# An antibody Fv against ribosomal protein eS12

A serine on a strand of the target offers something distinctive: a stretch of backbone that an antibody loop can pair with directly. It belongs to the small ribosomal subunit protein eS12 of Trypanosoma brucei brucei, and it shares the site with hydrophobic side chains, acidic loops and a lysine-bearing helix.

Target sequence: AEETSLVADKVPEPAVIDAVADAMPDSLEDALRIVLMKARETNGLICGLSEVTRALDRRTAHLCVLADDCEDEEYKKLVTALAKQNNIDLVSMDEREKLAQWAGLTRMAADGSVRKTLKCSCLAVRDFGERTKALDYLLSQLQ

Starting Fv: VH: QVQLVQSGAEVKKPGSSVKVSCKASGGTIDIVHYHWVRQAPGQGLEWIGRINLSSGSTNYNQKFKGRATITADKSTSTAYMELSSLRSEDTAVYYCARTRLTVSPFPAYWGQGTLVTVSS VL: QIQLTQSPSSLSASVGDRVTITCSASSSVQNMYWYQQKPGKAPKAWIYYTDMLESGVPSRFSGSGSGTDYTLTISSLQPEDFATYYCQQHSSGVLTFGGGTKVEIK

The structures and binding effects here are a prediction model's plausible guesses, not measurements. Binder residues carry HC or LC for heavy or light chain, and all others belong to the target. Numbering is sequential along each chain, not by an antibody scheme.

At the start, CDR-H3 pairs with that serine, S92. CDR-H1 lies over L28 and E29, CDR-H2 reaches D94, and the light chain follows the helix from E73 to A81. Each variant is compared with the reference, the best design so far.

## CDR-H3 and the neighboring light chain

What happens when HC L101R in CDR-H3 is paired with LC Q30S in CDR-L1? The variant probably ranks worse, and the reference stands. Arginine preserves the backbone pairing with S92 but leaves L28, reaching instead for L142 and a salt bridge with D89. The new serine still rests against E73 but loses glutamine's hydrogen bond to its backbone. Either loss could be responsible.

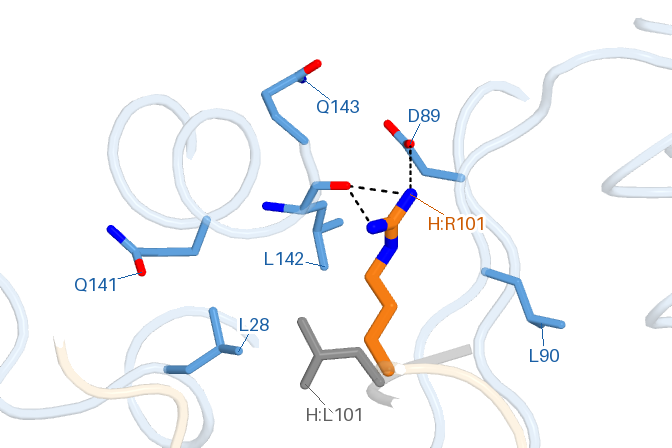
HC L101R, with the old side chain gray, the new one orange, and target residues including L28, D89 and L142 blue. In every panel, a dashed line is a polar contact in that particular model; the discussion ignores those that don't recur across predictions.

How does arginine fare further along CDR-H3, as HC P105R? Predicted affinity is far lower, so proline stays. The proline only grazes D68, and with arginine the complex cannot be modelled reliably. There are no trustworthy new contacts to read, though a long side chain may simply not fit this part of the loop.

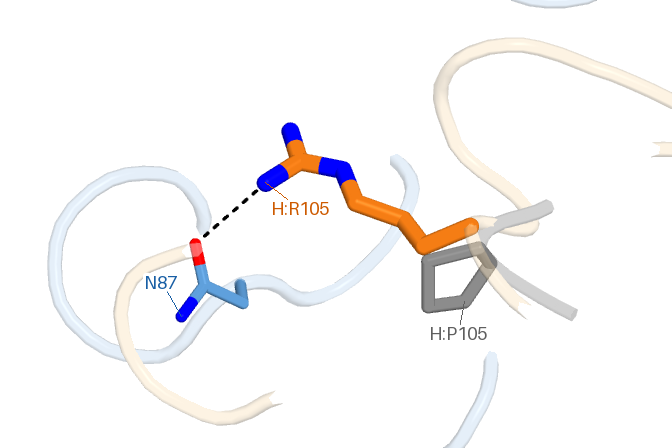
HC P105R near target N87, with the old binder laid onto the new pose.

What if a side chain is removed altogether, with HC L101G? The calculation strongly disfavors it, and it is dropped. Leucine lies against L28 while its backbone pairs with S92, whereas the glycine variant finds no dependable placement. Glycine could in principle form the same backbone bonds, so leucine presumably contributes hydrophobic contact, restraint on the loop, or both.

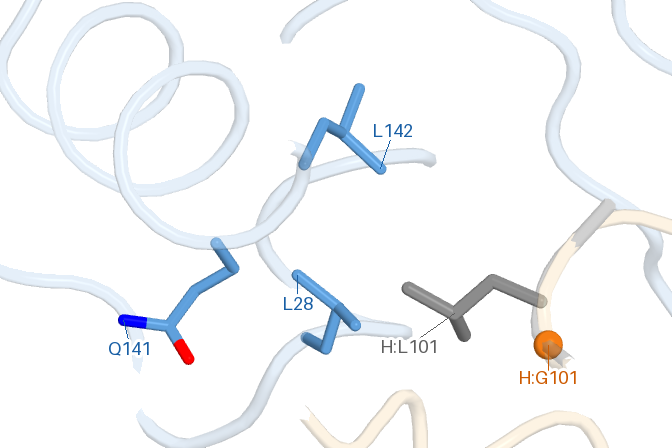
HC L101G with target L28, Q141 and L142.

What do larger aromatic side chains do, with HC P105Y in CDR-H3 and LC Y48W in the framework? Together they rank far worse, and neither is kept. The original residues only brush the target, HC P105 at D68 and LC Y48 at T80 and K84. The new arrangement is too uncertain to interpret. Crowding is plausible, but it cannot be assigned to either mutation.

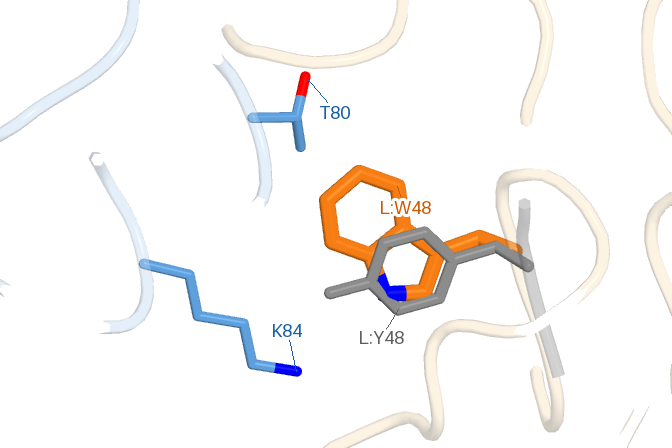
LC Y48W with target T80 and K84.

Does LC H90Y, in CDR-L3, change the picture? It ranks about the same, leaving the reference as it is. Histidine sits at the fringe of E73, and tyrosine holds no consistent contact, which suggests that little depends on this side chain here.

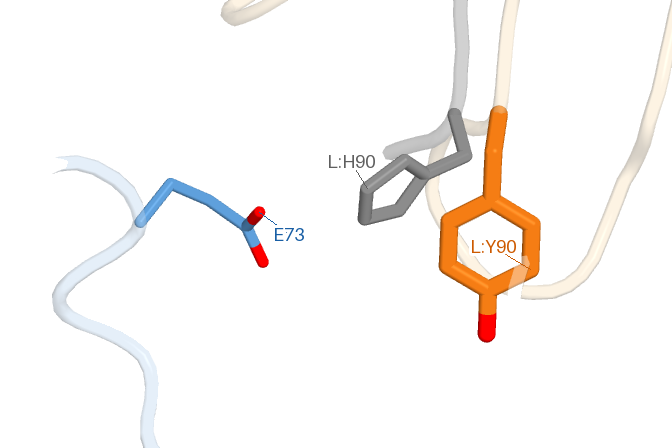
LC H90Y beside target E73.

How about HC P105K together with LC Q30N? This variant is predicted to bind far worse and is set aside. No reliable complex emerges. Asparagine shortens the amide side chain that reaches the backbone of E73, while lysine again puts a large residue at HC position 105. The earlier variants cast suspicion on the lysine, although this pair does not isolate it.

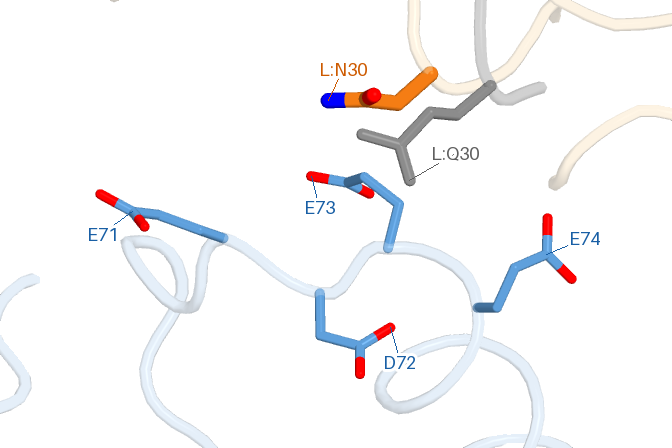
LC Q30N with target E71, D72, E73 and E74.

And threonine at that position, HC P105T? It ranks better and becomes the reference. Proline's faint touch on D68 gives way to no lasting contact, so the contacts do not explain the gain. One reading fits every substitution here: a compact residue may let the loop settle more comfortably than proline does, while large ones lack room.

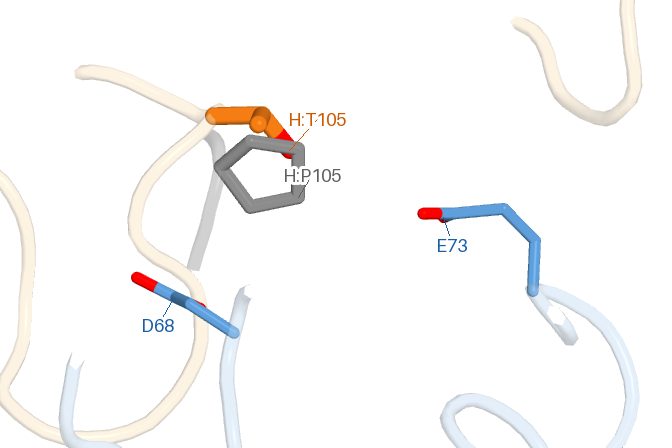
HC P105T with target D68 and E73.

What follows when HC V103G in CDR-H3 is combined with LC H90Y? Predicted affinity is lower, and neither mutation goes forward. Glycine, like valine, only skims S92, and the tyrosine again has no steady partner. Elsewhere, hydrogen bonds from HC S54 to E29 and from HC S104 to D68 disappear. Since LC H90Y alone makes little difference, a loosened CDR-H3 is the likelier cause.

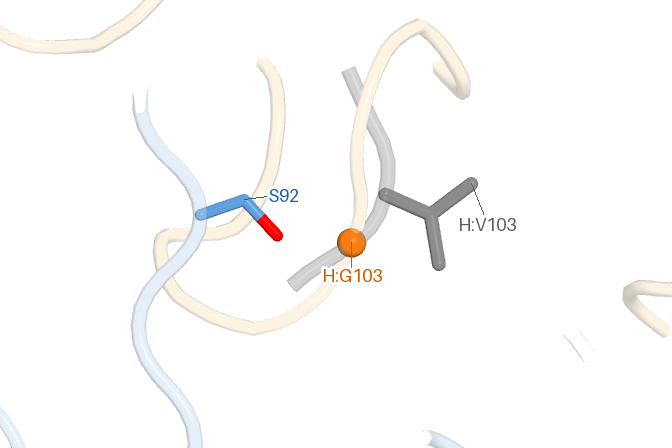
HC V103G beside target S92.

## The heavy-chain loops around L28, D68 and D94

What comes of HC H33F in CDR-H1 with HC T102D in CDR-H3? The calculation favors the pair, and both enter the reference. Phenylalanine trades histidine's hydrogen bond to D94 for packing against D68 and D94. Aspartate stays against L90, though threonine's backbone bond to S92 is lost. Nearby, HC R50 gains a salt bridge with D68, while HC N52 loses its hydrogen bond to D94. A better fit around the acidic loops may outweigh the losses, but neither mutation can claim the credit alone.

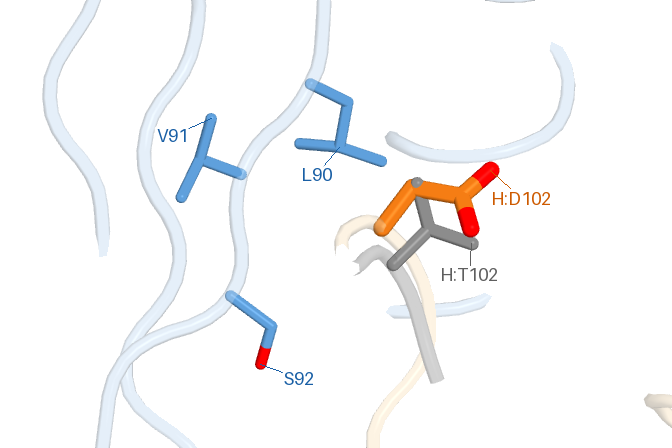
HC T102D with target L90, V91 and S92.

Where does HC T28K in CDR-H1 lead when joined by LC H90Y? Predicted affinity hardly moves, so the reference holds. Threonine is barely in reach of Y137, whereas lysine lies against S27 and bonds through its backbone to L28 and Y137. LC H90, which by now bonds to E73, gives way to a tyrosine that bonds to D68. Contacts with D94 and E71 are lost elsewhere, perhaps cancelling the gains.

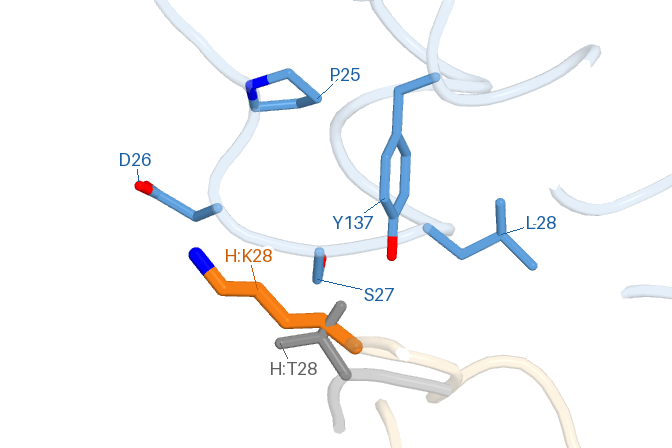
HC T28K with target residues including S27, L28 and Y137.

What does a positive charge do in CDR-H1, as HC F33K? The variant ranks about level, and phenylalanine remains. Lysine replaces the ring's packing with a salt bridge to D68, but HC R50 loses its own bridge to that residue. Hydrogen bonds around D94 reshuffle, and HC D102 pairs with K84. A new salt bridge may add little when it displaces an existing one.

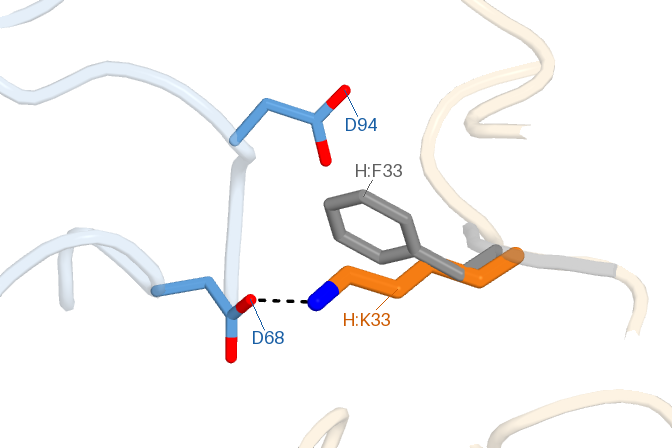
HC F33K with target D68 and D94.

How is a larger side chain received in the same loop, with HC I31Y? The calculation shows no real preference, and isoleucine is retained. Tyrosine keeps the contact with L28 and E29, extends to M93 and D94, and hydrogen-bonds to E29. However, HC F33 comes away from D68 and D94, and HC D30 releases S27. The ring seems to gain its contacts at its neighbors' expense.

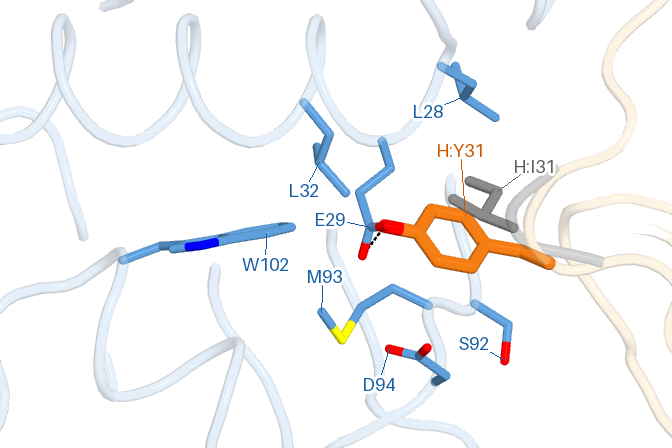
HC I31Y with target residues including L28, E29, M93 and D94.

What does HC V103G do on its own? It is predicted to bind far worse, so valine stays. Valine makes only glancing contact with T80 and S92, and glycine actually adds backbone hydrogen bonds to K76 and S92. Yet the bridge from HC R50 to D68 goes, as does the packing of HC F33 and HC N52 on D94. Branched valine probably holds CDR-H3 in a shape that supports the adjacent loops, which would fit both variants carrying this glycine.

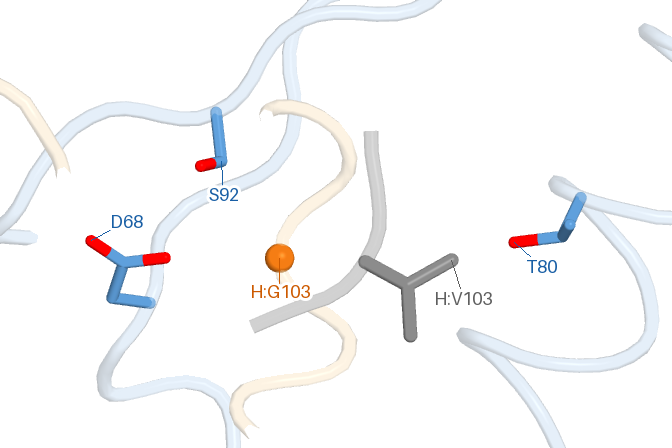
HC V103G with target D68, T80 and S92.

What if CDR-H2 exchanges an amide for a ring, with HC N52F? Predicted affinity is higher, and this variant becomes the reference. Asparagine at this stage merely rests against D94, while phenylalanine covers M93 as well. HC I31 also gains contact with V91 and M93, and the backbone of HC D102 bonds to S92. With the amide's hydrogen bond already gone, a ring plausibly sacrifices little and buries more of the nonpolar methionine.

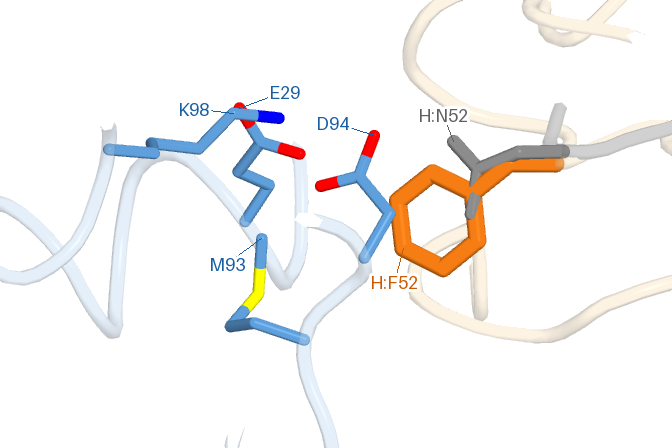
HC N52F with target E29, M93, D94 and K98.

## CDR-L1 and CDR-H1 on the flanks

What is the effect of LC Q30S by itself? The ranking is essentially unchanged, and glutamine is kept. Serine remains against E73 but gives up the hydrogen bonds to the backbone of E71 and E73. LC N31 and LC Y33 lose bonds to this acidic patch too. Such bonds may be worth little because water can replace them. The result also points toward HC L101R as the likelier liability in the first variant, though the background differs.

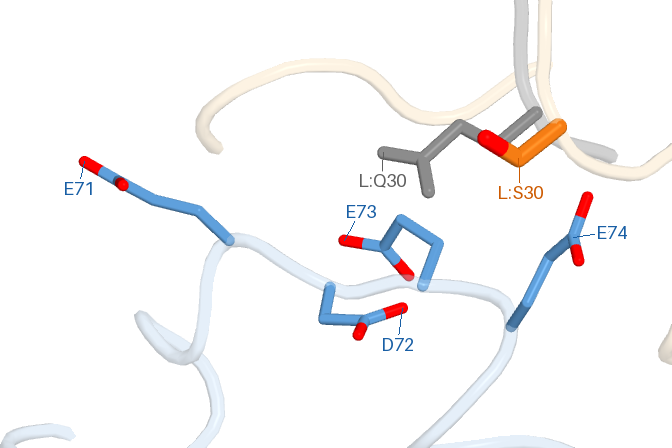
LC Q30S with target E71, D72, E73 and E74.

How do HC T28K and HC I31L behave together in CDR-H1? They are predicted to bind about as well as the reference and are not adopted. Lysine again contacts S27 and makes backbone bonds to L28 and Y137, replacing threonine's hydrogen bond to Y137. Leucine keeps L28, E29 and V91 but exchanges M93 for L32. Meanwhile, HC D30 moves close to the similarly charged E29. The changes appear to balance out.

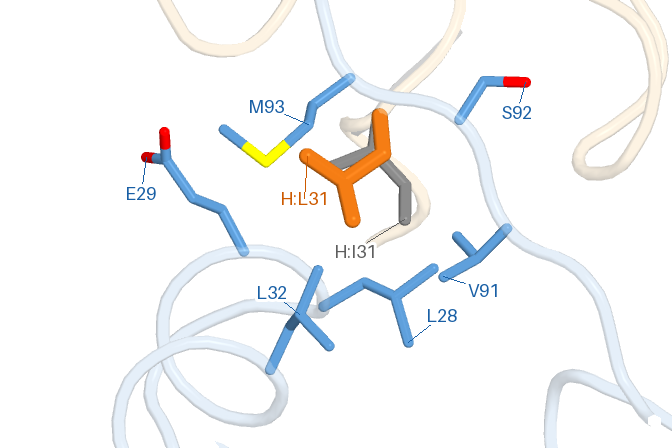
HC I31L with target residues including L28, L32, V91 and M93.

## The whole interface

The best design overall carries HC H33F, HC N52F, HC T102D and HC P105T, with the light chain unchanged. It ranks far better than the start, and its interface is modelled with confidence.

Its sequence: VH: QVQLVQSGAEVKKPGSSVKVSCKASGGTIDIVFYHWVRQAPGQGLEWIGRIFLSSGSTNYNQKFKGRATITADKSTSTAYMELSSLRSEDTAVYYCARTRLDVSTFPAYWGQGTLVTVSS VL: QIQLTQSPSSLSASVGDRVTITCSASSSVQNMYWYQQKPGKAPKAWIYYTDMLESGVPSRFSGSGSGTDYTLTISSLQPEDFATYYCQQHSSGVLTFGGGTKVEIK

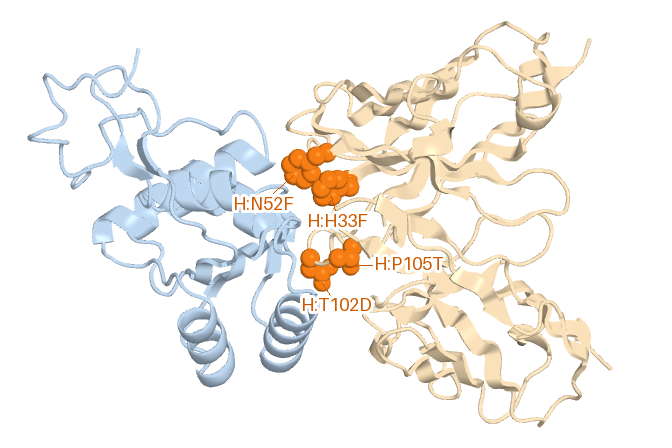
The whole final complex, with the target pale blue, the binder pale orange, and side chains that differ from the start as orange spheres.

What, then, does this target want? The predictions favor a CDR-H3 that pairs its backbone with S92, with leucine at HC 101, valine at HC 103 and a compact threonine at HC 105. The latter two hardly contact the target and probably work through loop shape.

Around M93 and D94, they favor phenylalanine at HC 52, with HC R50 answering the charge of D68. HC F33 and HC D102 are favored as a pair, although lysine serves about equally at HC 33. Isoleucine, leucine and tyrosine all appear acceptable at HC 31, over L28 and E29. On the light-chain side, the model places LC Y49 and LC M52 along the helix and LC D51 against K77, though no variant tests them.

The predictions argue against glycine at HC 101 or HC 103, large side chains at HC 105, and probably arginine at HC 101. They also give little reward for new contacts that displace existing ones.